Biochemist: The target is a DUF2237 domain-containing protein from Ustilaginaceae: MDRPLNVFGRPLAQCGTNPITGFYRDGYCNTGPADGGSHTVAAVVSQKWLDYSASKGNDLRPMLSEGCSWCLCVSRWKQSLDAYKRGELAKDGVPKIKLQATHQRALDMVSIDDLKAFALDDASNTPNSASQDPANGGPIR

The starting design is a 78-residue minibinder: QNLSEEQKQRLVRIFFGSRNPEVQGYAATELLRGLGSAKAVLDYLEKQGLSEEQRERLLRKAARYAPPKYREEFKLLN

Co-folded model of the target and the binder:
């Protein structure tokens, strides 16, 4: 099989190497039949998420701290998304997403729109930030 | 990446102090990557004073929870 693909159908980008992440410990959120957790969601974790996830039986705080990039099990990312949708977790408790580094198999469990709602990037490798503010509180022109 | 003595001791503490399989698999894998072989990991644990039972527990957990290419290293010592 050729190079793994991200959620845009492009070559999977690296998620992170410090700490080195990925099911195969190569910095990529790649997956395969042996990856029962589907560690396909490339995320930047927050302390809020680390604490929330620990309260749900997934304590990664021995390995990770605020701002670490990590290939999350897709069900654990979805768990935080669902908690946010229920009003039980603040939006900044859902890990931000590196879309270019998120494996296309993540779409088996979560939608591209859900991932984009928390994205740090987009299909063009441009950070998904500057276009969100329609106006800086000022009048329309 | 070469591990300092402090980093090795921390990974050992992480392995035995956590009940999370992903954390256990991570710690065992990083020890293997840093020490070069599953035998080197077990020799290090013995040097740190861990009992045979503790070393066998690490082998069993690593063989189950480490990534596939590292699991086989630990299985060959069982």

How does it sit?

Structural biologist: All structures and binding effects here are computed, not measured. The binder's I14, E22, V23 and Y26 cover a hydrophobic patch formed by target L60, P62, M63 and W70. Hydrogen bonds link binder E22 to target W70, N20 to target N58 and the D59 backbone, and R10 to the target's P62 backbone. Binder R33 rests against target I20, P67 and P68 against target F23, and Y26 and Y70 against target R25.

Biochemist: Do the binder edits I14→M and L58→F weaken or strengthen its grip?

Structural biologist: They strengthen the predicted grip, making this the current lead. In helix 1, I14 touches only target P62, while the longer, flexible methionine also reaches M63, which may explain the gain. Binder position 58 has no lasting target contact, but could contribute indirectly. Elsewhere, E22 gains target M63, Y26 gains target P19, and P67 leaves target F23.

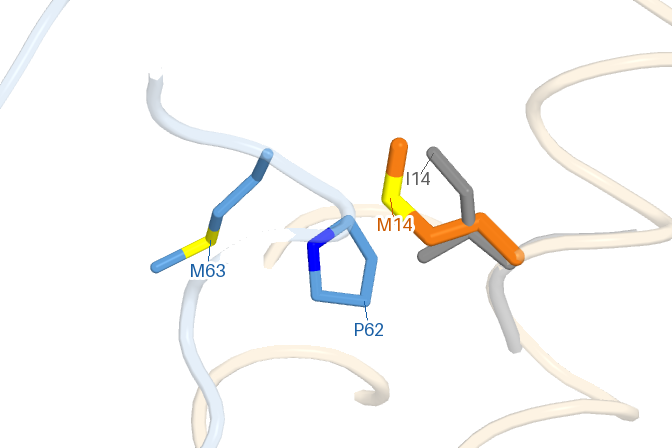
I14→M beside target P62 and M63, with the old side chain gray, the new one orange and target residues blue. Throughout, dashed lines are the polar contacts of just the one model drawn; the text goes by what most predictions agree on, which may be fewer bonds.

Biochemist: Where does R10→A with P67→R stand against the current lead?

Structural biologist: Far behind in predicted binding, with no reliable placement on the target. Alanine cannot make R10's hydrogen bond to target P62, and arginine at loop position 67 puts positive charge near target R25. Either could be responsible.

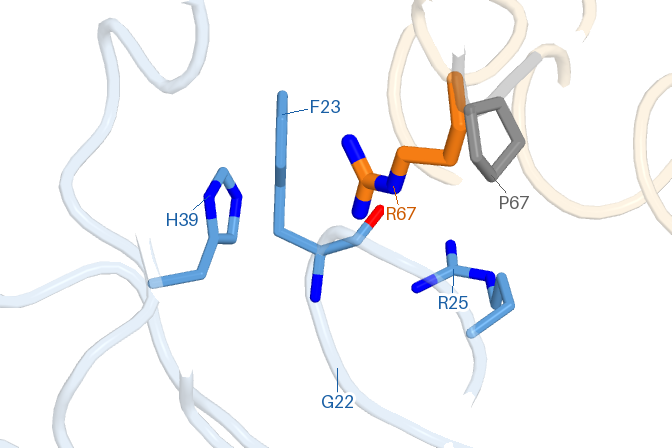
P67→R with target F23, R25 and H39.

Biochemist: Do E22→D and Y26→S strengthen binding?

Structural biologist: No, predicted binding gets much weaker, and the docking is uncertain. Both helix 2 side chains normally reach target M63 and W70, so shortening them together probably strips the center of the interface.

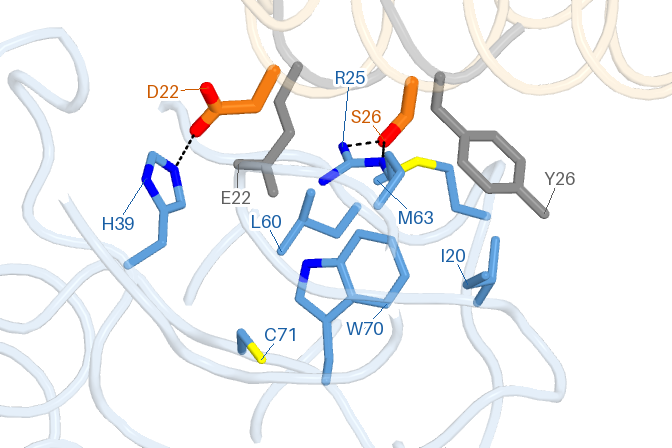
E22→D and Y26→S with target L60, M63 and W70.

Biochemist: I'm worried R10→I, M14→F and E22→D might wreck binding. Should I be?

Structural biologist: Yes, it is predicted to worsen sharply, leaving no trustworthy pose. The hydrogen bonds to target P62 and W70 are both at risk, and a rigid phenylalanine may fit less well than methionine.

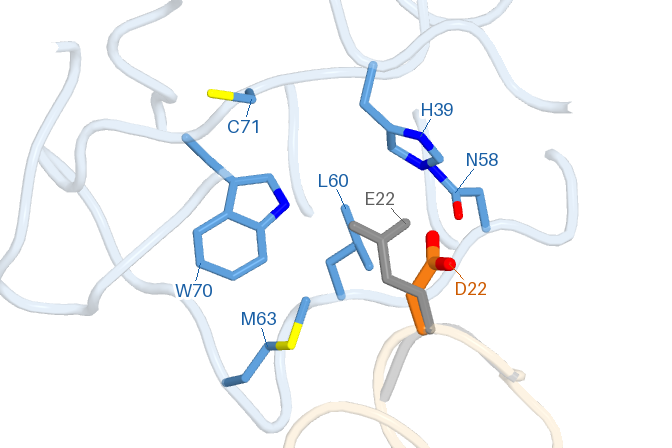
E22→D overlaid on the current lead's pose, near target L60, M63 and W70.

Biochemist: What do Y26→V, P68→E and Y70→H do to the grip?

Structural biologist: They loosen it greatly in the prediction, and no convincing complex emerges. In the current lead, Y26 spans target P19, M63 and W70, P68 meets target F23, and Y70 meets target R25. Valine probably lacks tyrosine's reach, and glutamate may suit the F23 ring poorly.

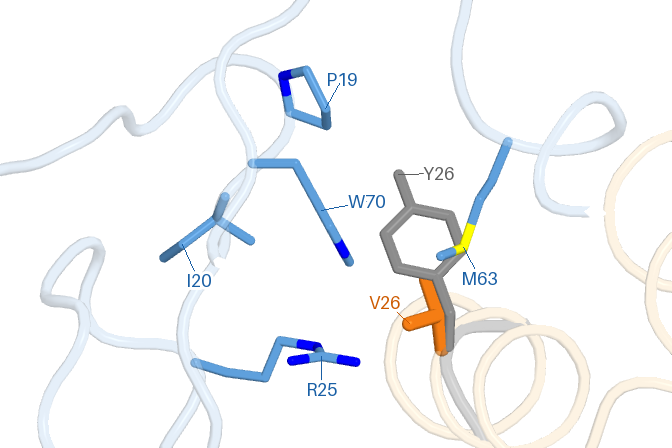
Y26→V overlaid on the current lead's pose, near target P19, M63 and W70.

Biochemist: How does the design with M14→K and R33→Q compare?

Structural biologist: Its modelled binding falls far behind, without a dependable pose. Lysine brings charge to where methionine lies on nonpolar target P62 and M63, while glutamine may be too short to replace R33 against target I20.

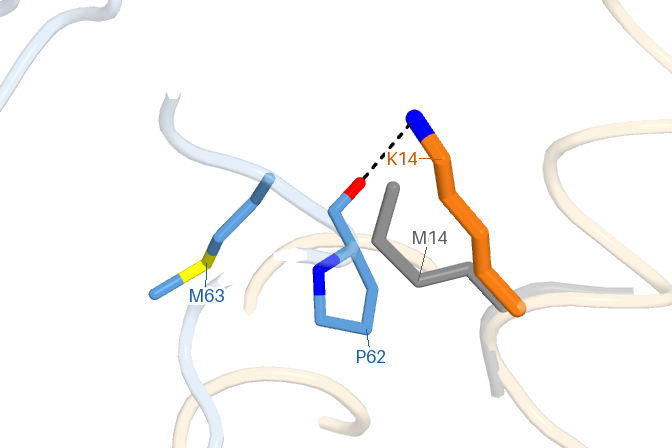
M14→K beside target P62 and M63.

Biochemist: Does V23→A with S37→G improve binding?

Structural biologist: No, computed binding is far weaker, and the binder's placement is unresolved. V23 nestles among target L60, P62 and M63, whereas loop residue S37 has no stable target partner. A cavity left by alanine is plausible, though glycine could also loosen the fold.

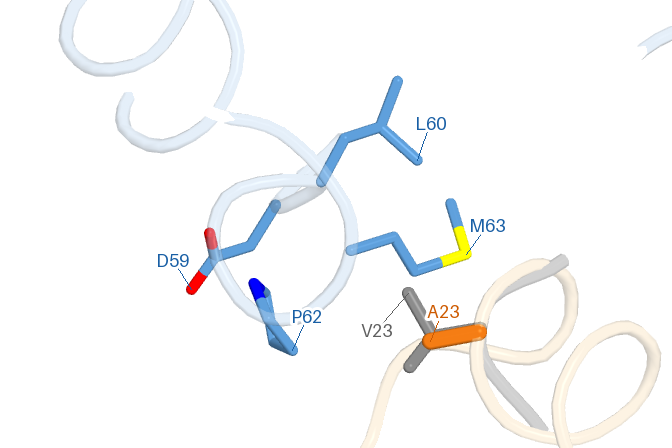
V23→A among target L60, P62 and M63.

Biochemist: Should I worry about S4→T and A38→E?

Structural biologist: No, predicted binding is about the same, so the current lead stays. Neither position, in a loop and helix 3 respectively, holds the target before or after. Binder P67 picks up target Y24, while R33 loses target I20.

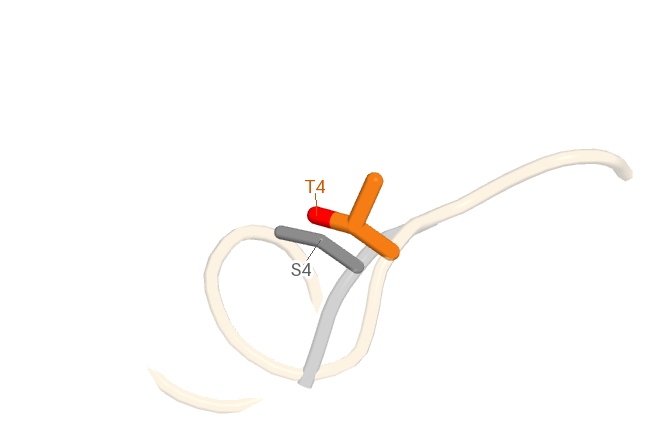
S4→T, with no target residue close enough to draw.

Biochemist: Does E22→D with R64→E tighten or loosen the grip?

Structural biologist: It loosens the modelled grip. E22 lies against target L60 and M63 and hydrogen-bonds to W70, but aspartate only grazes target R25, H39, L60 and M63. The charge is unchanged, so the missing methylene seems to matter. R33 also loses target I20, and the helix 4 edit at 64 could contribute despite lacking stable contact.

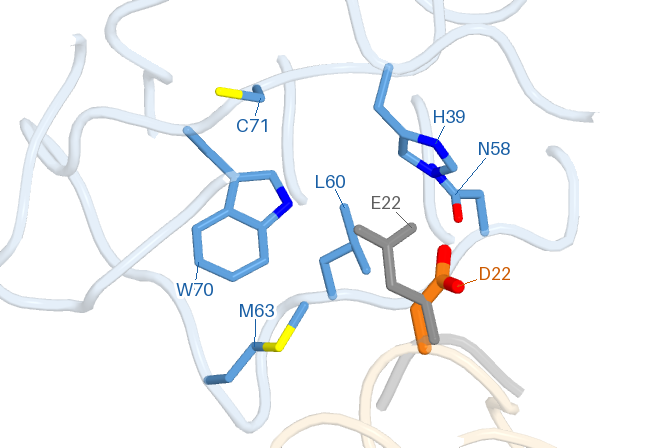
E22→D with target H39, L60, M63 and W70.

Biochemist: Where do Y26→N and P67→M leave the design?

Structural biologist: Far behind the current lead in predicted binding, with no credible docking. Small, polar asparagine is probably a poor substitute for a ring against target P19, M63 and W70. Its effect cannot be separated from replacing P67 beside target R25.

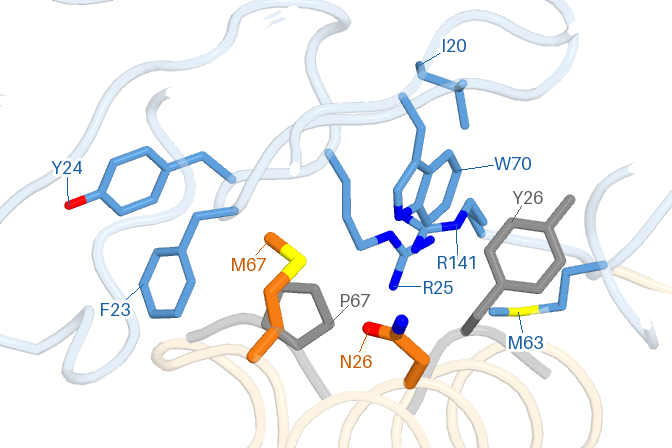
Y26→N and P67→M with target F23, R25, M63 and W70.

Biochemist: Do Q9→E and P67→A strengthen binding?

Structural biologist: Yes, in the prediction, and this becomes the current lead. Alanine keeps proline's contact with target R25. Binder Y26 now meets R25 too, R33 trades target I20 for a hydrogen bond to the R25 backbone, and P68 adds target Y24. Removing proline's constraint may let the loop settle, though Q9→E, without direct contact, may also help.

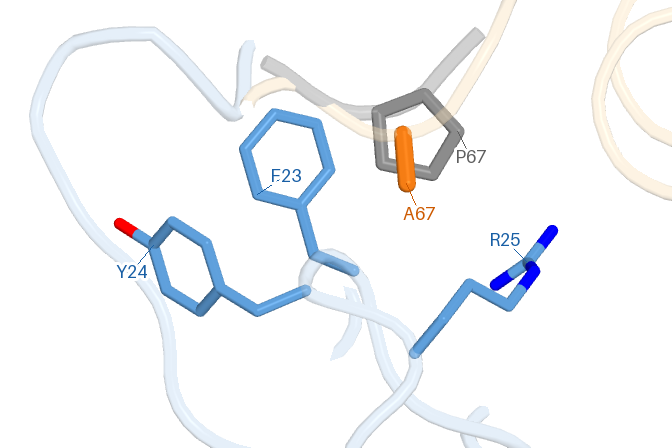
P67→A beside target F23, Y24 and R25.

Biochemist: Could N2→K, S4→T and R10→K wreck binding?

Structural biologist: They seem to leave predicted binding alone, and are not kept. Binder positions 2 and 4 stay off the interface. Lysine loses R10's hydrogen bond to target P62 but remains positive, suggesting that bond is dispensable here.

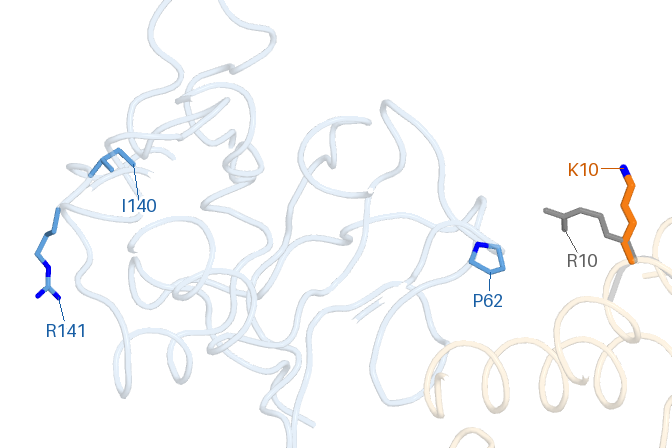
R10→K with target P62, I140 and R141.

Biochemist: Do G34→A, A67→P and E73→D weaken or strengthen the grip?

Structural biologist: They weaken the computed grip. The restored proline still touches target R25, but P68 loses target Y24. That fits a preference for alanine at 67, although the edits at 34 and 73, neither holding the target, could affect their helices.

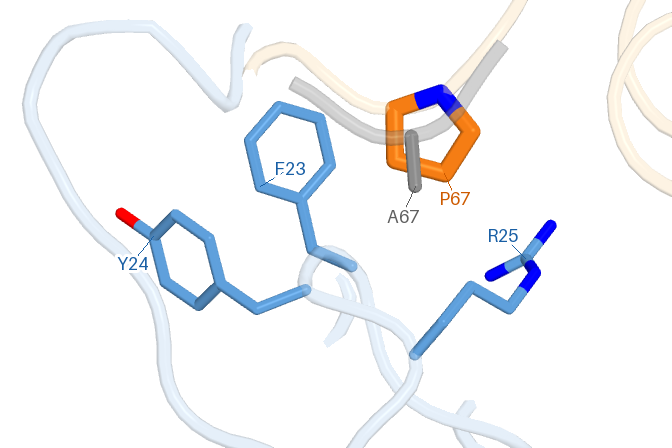
A67→P beside target F23, Y24 and R25.

Biochemist: Where does R10→E with A38→I stand?

Structural biologist: Behind the current lead in predicted binding. Glutamate cannot donate arginine's hydrogen bond and only brushes target P62, while binder position 38 stays off the interface. Since lysine is tolerated at 10, charge reversal is a plausible cause.

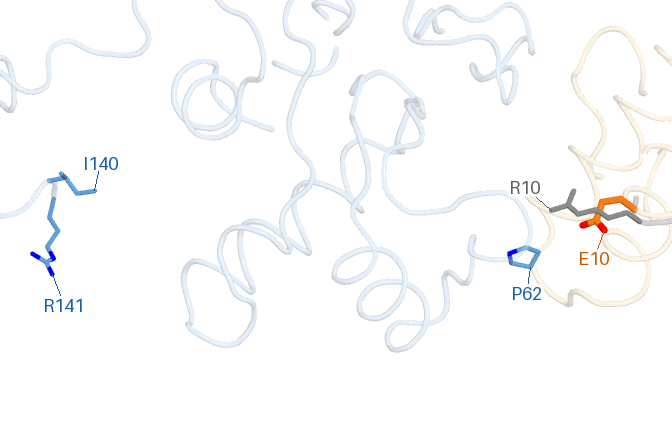
R10→E with target P62, I140 and R141.

Biochemist: Do L45→I and L50→K improve binding?

Structural biologist: No, modelled binding stays about level, and the current lead stands. Neither position, in helix 3 and the following loop, engages the target before or after.

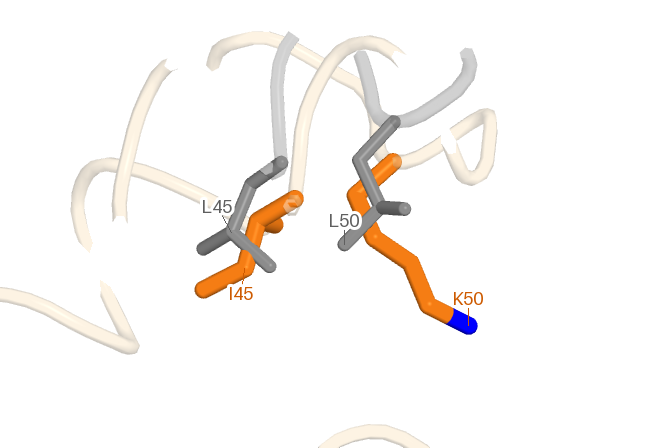
L45→I and L50→K, with no target residue close enough to draw.

Biochemist: Should I worry about S4→T, L50→K and R71→D together?

Structural biologist: No, they are predicted to enhance binding, and all are kept. In helix 5, R71 skims target F23, whereas aspartate makes no lasting contact. Neither do binder positions 4 and 50, so the contacts don't explain the gain.

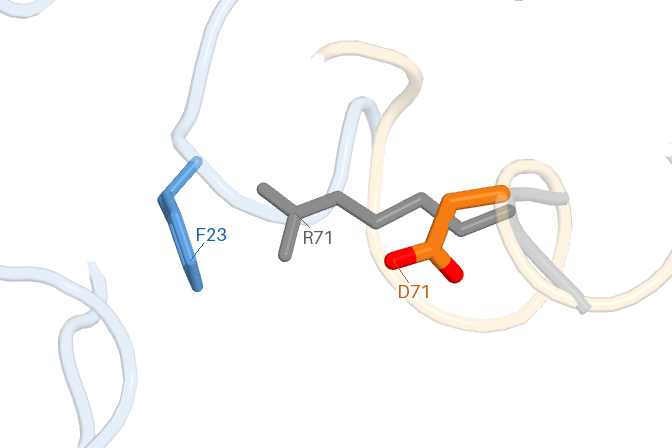
R71→D near target F23.

Biochemist: Which design is best overall?

Structural biologist: That one, with predicted binding far better than the start and a confidently modelled interface. It carries S4→T, Q9→E, I14→M, L50→K, L58→F, P67→A and R71→D: QNLTEEQKERLVRMFFGSRNPEVQGYAATELLRGLGSAKAVLDYLEKQGKSEEQRERFLRKAARYAAPKYDEEFKLLN

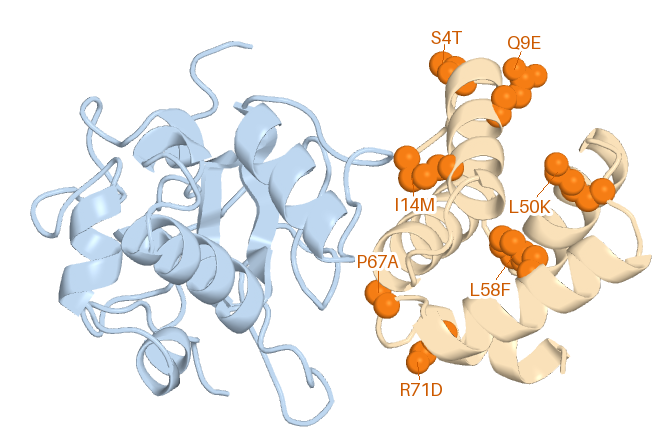
The final complex, with the target pale blue, the binder pale orange and side chains that differ from the start as orange spheres.

Biochemist: What does this target want from a binder?

Structural biologist: The predictions favor close nonpolar cover of target L60, P62, M63 and W70, using a flexible methionine at binder position 14, valine at 23 and an aromatic tyrosine at 26. Around them, glutamate at 22 has the length to hydrogen-bond to target W70, N20 bonds to target N58 and D59, and position 10 appears to prefer a positive charge. Along the target's F23 to R25 loop, they favor binder A67 and P68, with T29 against R25 and R33 bonding to its backbone.

They argue against shrinking binder positions 22, 23 or 26, adding charge at 14, or placing an acid at 10. Because every design combines edits, each single-position preference remains an inference.